The target is the RNA-binding protein Hfq.

Target sequence: MPAEKTQNVQDVFLNYIRKNKAPVTIFLVNGVKLQGIVTWFDNFSLLLRRDGHTQLVYKHAISTIMPASPVQLFEPTKEEVEA

Starting binder sequence: SPIPFYIKLFFYAKGDKKGRKIAIEAYKEIMKEEGEELSDEEAKKELDEMVKVQKEQMKSGEELLPEEAKKLLKKLLKKLSKPAKEYYEPYLNQ

Predicted complex (target, then binder):
């Protein structure tokens, strides 16, 4: 899938979690929860990898994608340090 | 390839030799980027399982590409290599 800089916010988010292999919980509109690593996505679907299995998940069935850790949607331009 | 994996999986499920080869190669590339080098047999096993899940998720509908996916495939045809275009285009003309 595209990693182009002209992508909308959704594409930036999905590409970030895919490239960083960020663990996510995907909440489906029917109440099902899926956990894993997003390994690929396109306009219709994504692939979710967990425990040696890959699941195809349709985007229209997704309610929310929740990363396990806070995510930056835009590239940081400097280090921000807390003493 | 610009073809979404969902579409490749659909053609894998149809069972013809070329569609299966395309999907196997695409999936092996995805997993290689994840650090897993799969054999053709390992990739086939996982693809078969994905097809099984896909069919279960679509039991209330037809086992055909959604119209939106057909539109996308038509749009992408002009970006494909000649062999890939020749593979997908006949499906869209039926």
């Amino acid at each position: 899938m595209p990693a182009e800089k002209t992508q909308n916010v959704q594409d930036v988010f999905l590409n970030y979690i895919r490239k960083n292999k960020a663990p996510v919980t995907i909440f489906l509109v029917n109440g099902v929860k899926l956990q894993g690593i997003v390994t690929w996505f396109d306009n219709f679907s994504l692939l979710l990898r967990r425990d040696g299995h890959t699941q195809l998940v349709y985007k229209h069935a997704i309610s929310t994608i929740m990363p396990a850790s806070p995510v930056q949607l835009f590239e940081p331009t400097k280090e921000e340090v807390e003493a | 390839s610009p073809i979404p994996f969902y579409i490749k999986l659909f053609f894998y499920a149809k069972g013809d030799k070329k569609g299966r080869k395309i999907a196997i190669e695409a999936y092996k590339e995805i997993m290689k980027e994840e650090g897993e080098e799969l054999s053709d047999e390992e990739a086939k096993k996982e693809l078969d399982e994905m097809v099984k899940v896909q069919k279960e998720q679509m039991k209330s509908g037809e086992e055909l590409l959604p119209e939106e996916a057909k539109k996308l495939l038509k749009k992408l045809l002009k970006k494909l290599s000649k062999p890939a275009k020749e593979y997908y285009e006949p499906y869209l003309n039926q």

Every structure described here, and every gain, loss or tie in binding, was computed rather than measured.

Relative to the starting binder, the first running best, M50Y was predicted to bind worse. Met50, in the binder's third helix, had rested against Thr54 on a target strand. The mutant could not be placed reliably on the target, but a rigid aromatic ring may have fitted that spot less well than flexible methionine.

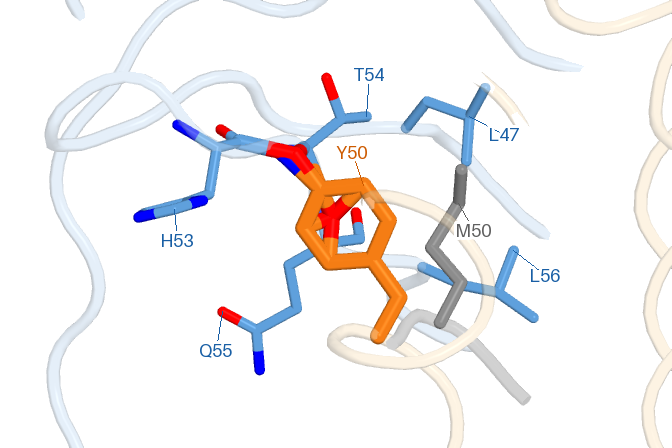
M50Y near target Leu47, Thr54 and Leu56, with the old side chain gray, the new one orange and target residues blue. The close-ups each come from a single predicted structure, whose polar contacts are dashed; a bond that most other predictions lack is treated as absent in the text.

Q57K+E68F impaired predicted binding. Binder Gln57, in helix 3, had no consistent target contact, while Glu68, in helix 4, lay against the target's loop residue Phe44. Pairing one phenylalanine with another sounds attractive, but no trustworthy complex emerged, and the effects of the two mutations could not be separated.

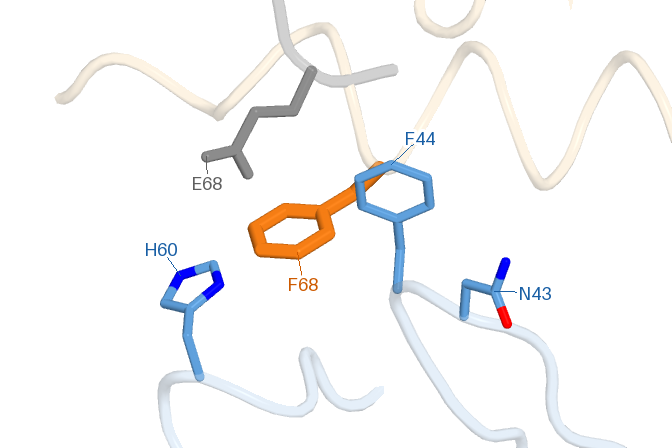
E68F near target Asn43, Phe44 and His60, with the mutant laid onto the earlier pose.

The binder with P4R+E46Q was expected to hold the target less avidly than the running best. Its N-terminal loop had met target Asp42 through Pro4, and Glu46 in helix 3 had formed a salt bridge with target Arg49. Glutamine lacks the charge for that bridge, and arginine lacks proline's rigidity. Either could have mattered, as the mutant's position was uncertain.

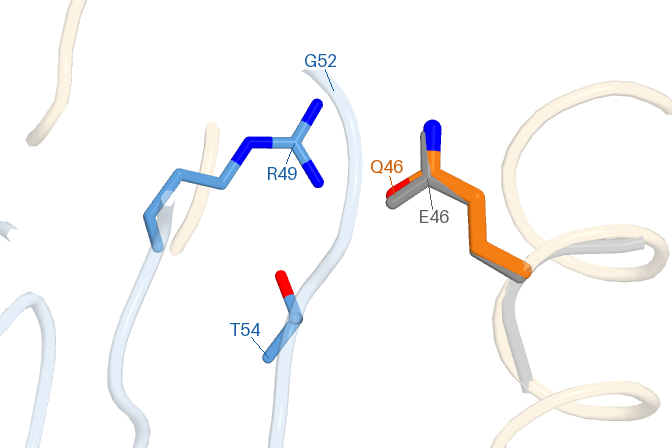
E46Q near target Arg49 and Thr54, with the mutant laid onto the earlier pose.

The A69E mutant gained predicted affinity and became the running best. Ala69, in binder helix 4, had only grazed target Phe44, whereas glutamate leaned against it, plausibly using the nonpolar stem of its longer side chain. Binder Pro4 also picked up Phe44, while Glu68 let go of it.

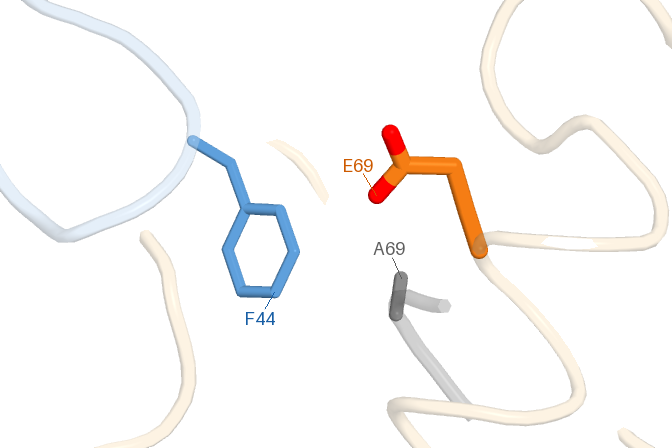
A69E beside target Phe44.

Predicted affinity following Y27F decreased against the running best. Tyr27, in binder helix 2, had touched target Leu47 and Thr54 and hydrogen-bonded to the latter. Phenylalanine keeps the ring but drops the hydroxyl, so the missing hydrogen bond was the likely cost, although the mutant gave no dependable pose to confirm it.

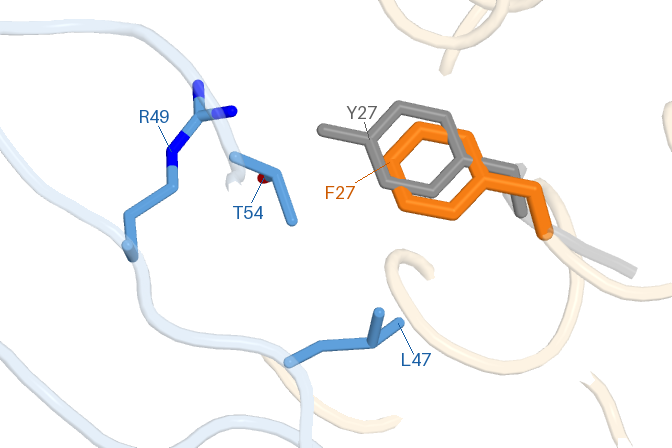
Y27F near target Leu47, Arg49 and Thr54.

Modelled engagement of the target by I30V+E34K waned sharply. In binder helix 2, Ile30 had covered target Thr39 and Trp40, while Glu34 touched Thr39 and made a backbone hydrogen bond with target Lys21. Valine offers less nonpolar surface, and lysine would bring positive charge close to Lys21. Both were plausible costs, but the complex was too uncertain to tell.

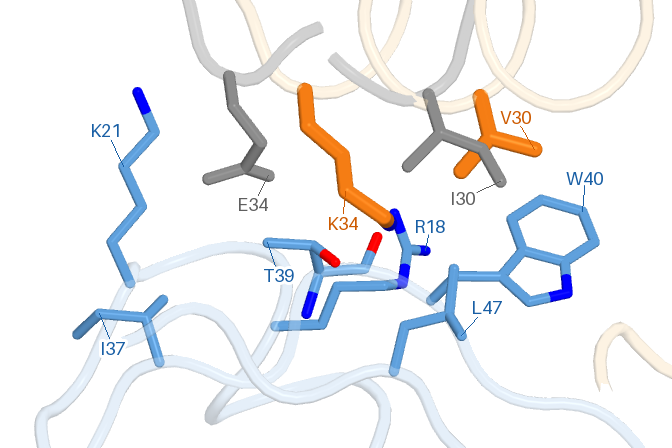
I30V+E34K near target Lys21, Thr39 and Trp40, with the mutant laid onto the earlier pose.

Compared with the running best, E36M+E46D was predicted to bind worse. Binder Glu36, on a strand, and Glu46 had both formed salt bridges with target Arg49. Met36 still lay against the arginine but had no charge to offer, and the shorter Asp46 merely brushed target Thr54. Binder Gln57 gained contact with target Tyr58, while Ile30 lost Thr39 and Glu69 lost Phe44. The result suggested that Arg49 needed acidic partners long enough to reach it.

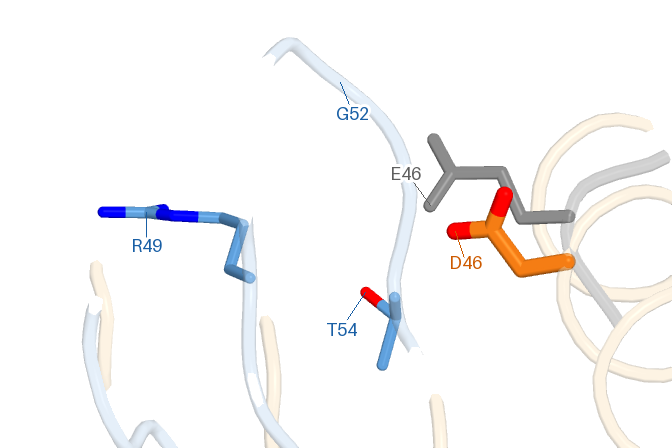
E46D near target Arg49, Gly52 and Thr54.

E62K+E63L made essentially no difference to predicted binding and was not carried forward. Neither glutamate, both in a binder loop, had touched the target consistently. Lys62 now skimmed target Asn30 and Leu63 settled against target Tyr58, but binder Met58 lost its own contact with Tyr58, so the gain and loss may have cancelled.

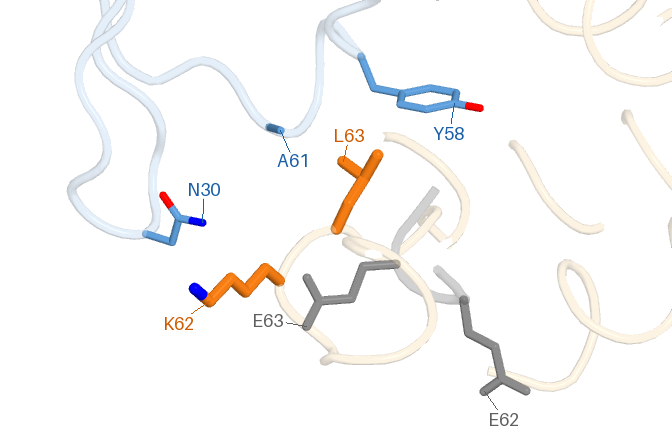
E62K+E63L near target Asn30 and Tyr58, with the old binder laid onto the new pose.

The binder with K79E was expected to bind about as avidly as the running best, which stayed in place. Position 79, in helix 4, made no lasting target contact with either charge, which probably explained the tie. Elsewhere, binder Ile30 traded target Thr39 for Leu47.

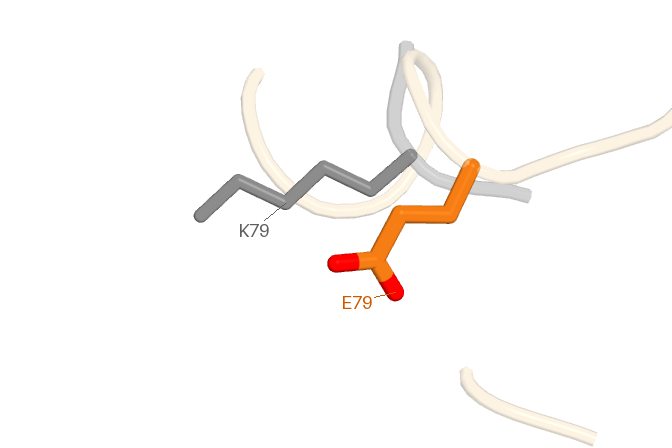
K79E, with no target residue close enough to be drawn.

The Q54I mutant lost predicted affinity. Gln54, in binder helix 3, had only lightly touched target Leu56 and Tyr58, so its contacts explained little. Isoleucine might seem a natural match for those neighbors, but it is branched near the backbone and its side chain cannot hydrogen-bond. No convincing pose was found.

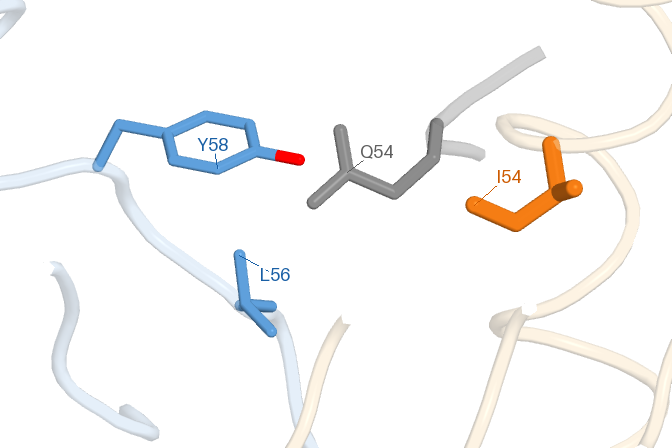
Q54I near target Leu56 and Tyr58, with the mutant laid onto the earlier pose.

Computed affinity following P4H+E69I fell far below that of the running best. Binder Pro4 and Glu69 had both rested on target Phe44, and the mutant had no well-defined position on the target. Changing both may have spoiled the fit around that ring, though neither mutation could be blamed individually.

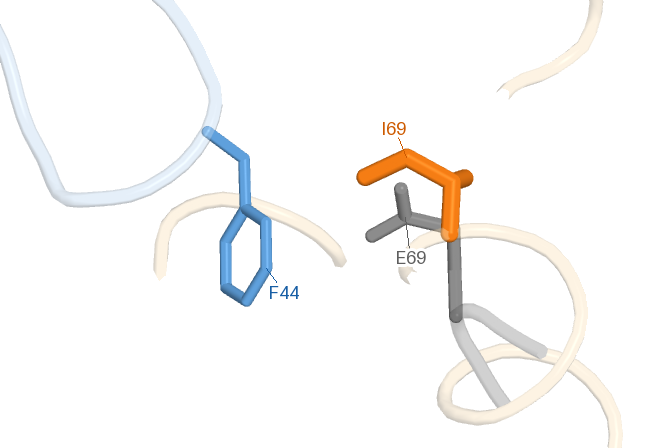
E69I near target Phe44.

Predicted engagement of the target by I30M+E36D weakened greatly. Methionine replaced the compact, branched Ile30 that had sat over target Thr39 and Trp40, and aspartate shortened the binder's acid at position 36, a partner of target Arg49. Preserving hydrophobicity and charge was apparently not enough. Shape or reach may have mattered too, but the model could not settle on a complex.

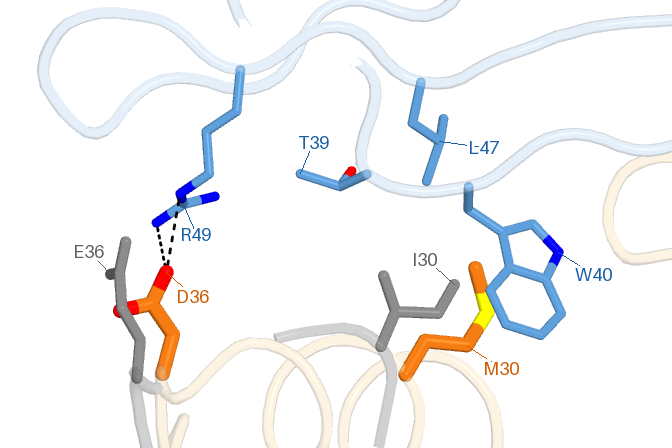
I30M+E36D near target Thr39, Trp40 and Arg49.

Relative to the running best, Y6M+E63P was predicted to bind far better, and it took over with A69E retained. Tyr6, in binder helix 1, had touched target Phe44, Leu56 and Tyr58. Met6 kept Phe44 and Tyr58, and binder Leu73 also came onto Phe44. Position 63 had no regular target contact before or after. Flexible methionine may have nestled better between the aromatics, or proline may have stiffened the binder's loop, but neither was tested alone.

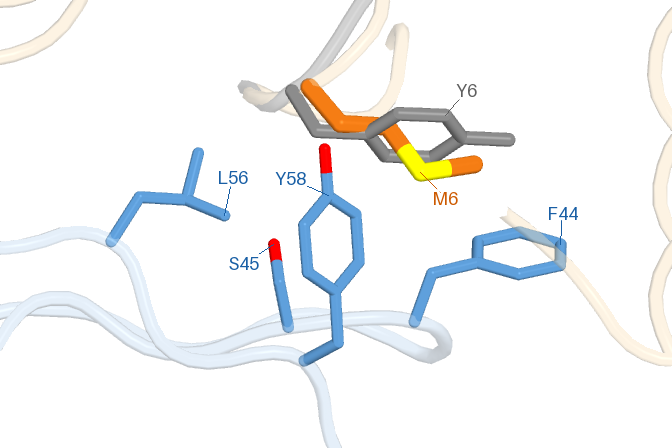
Y6M among target Phe44, Ser45, Leu56 and Tyr58.

Y27N was predicted to impair binding severely. In the running best, binder Tyr27 lay against target Leu47 and Thr54 and hydrogen-bonded to Arg49 and Thr54. Asparagine is polar but much shorter, and the mutant could not be positioned with any certainty. Taken with Y27F, this suggested that the site needed both the ring and the hydroxyl at its tip.

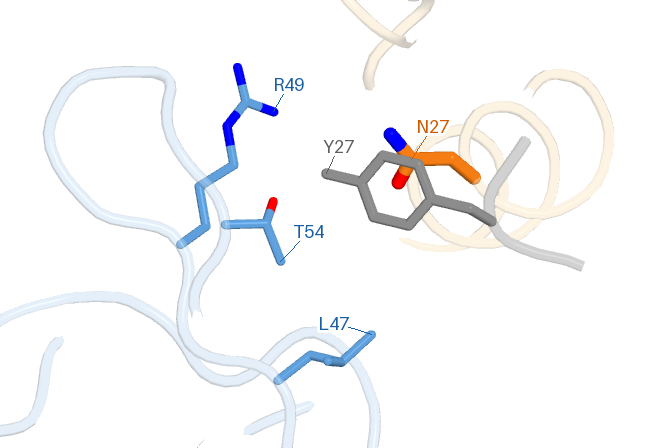
Y27N near target Leu47, Arg49 and Thr54.

The binder with I30K was expected to bind far less avidly than the running best. Lys30 kept isoleucine's contact with target Trp40 but lost Thr39 and put a positive charge near target Arg18. Binder Tyr27 also stopped resting on Thr54. Binder Phe5 reached Trp40 and Glu34 formed a salt bridge with Arg18, but these gains were apparently outweighed by repulsion and a poorer nonpolar fit.

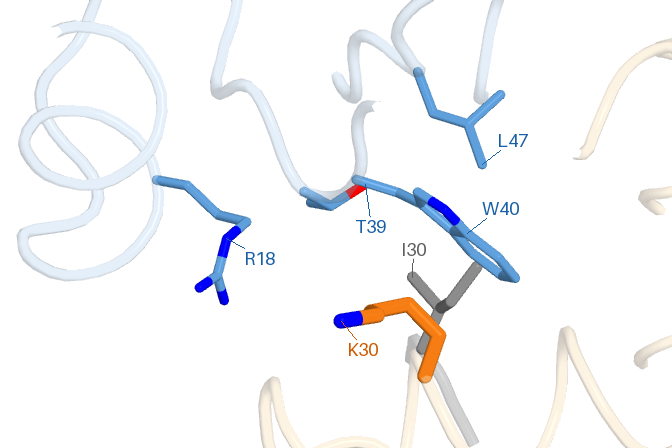
I30K near target Arg18, Thr39 and Trp40.

The E69L mutant lost a great deal of predicted affinity. Binder Glu69 had lain against target Phe44 and His60, whereas leucine held on to neither. Binder Pro66 lost His60 and Leu73 lost Phe44, with only Met6 gaining a contact, to target Leu56. Glutamate's unbranched stem and polar tip may have suited this spot better than a short or branched hydrophobic side chain, consistent with the alanine and isoleucine designs.

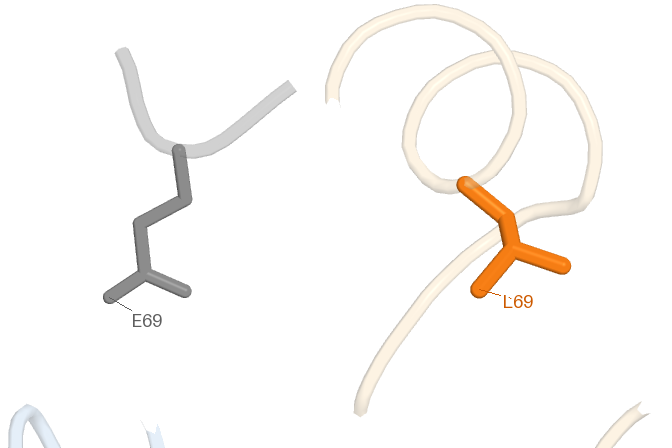
E69L, with the old binder laid onto the new pose and no target residue close enough to be drawn.

The best design overall was Y6M+E63P+A69E, predicted to bind far better than the start and with a confidently modelled interface.

Final binder sequence: SPIPFMIKLFFYAKGDKKGRKIAIEAYKEIMKEEGEELSDEEAKKELDEMVKVQKEQMKSGEPLLPEEEKKLLKKLLKKLSKPAKEYYEPYLNQ

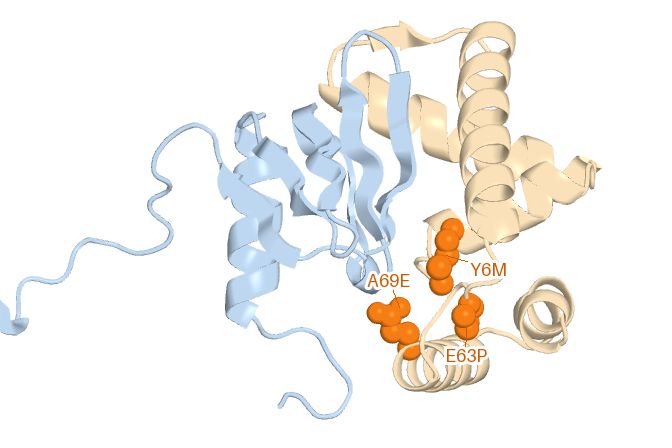
The final complex, with the target pale blue, the binder pale orange and side chains that differ from the start as orange spheres.

The predictions favored a binder that surrounded target Phe44 with Pro4, Met6, Leu65, Leu72 and Leu73, plus a glutamate at position 69 that also reached target His60. Met6 and Pro63 were favored as a pair. Along the target's strands, the preferred binder residues were tyrosine at 27 for Leu47, Arg49 and Thr54, isoleucine at 30 over Thr39 and Trp40, methionine at 50 against Thr54, and glutamine at 54, which ended up hydrogen-bonded to Tyr58. Binder Phe5 added a backbone hydrogen bond to Asp42 and a contact with Leu47.

The target's basic residues were met by glutamates, with binder Glu36 and Glu46 at Arg49, Glu33 at Arg18 and Glu34 at Lys21. The predictions argued against positive charge near Arg18 and Lys21 and against shortening or neutralizing the partners of Arg49, though much of that evidence came from double mutants. They also disfavored removing Tyr27's hydroxyl, putting a bulky ring at position 50, or replacing Gln54 or Glu69 with branched hydrophobic residues simply because the neighboring target surface looked nonpolar.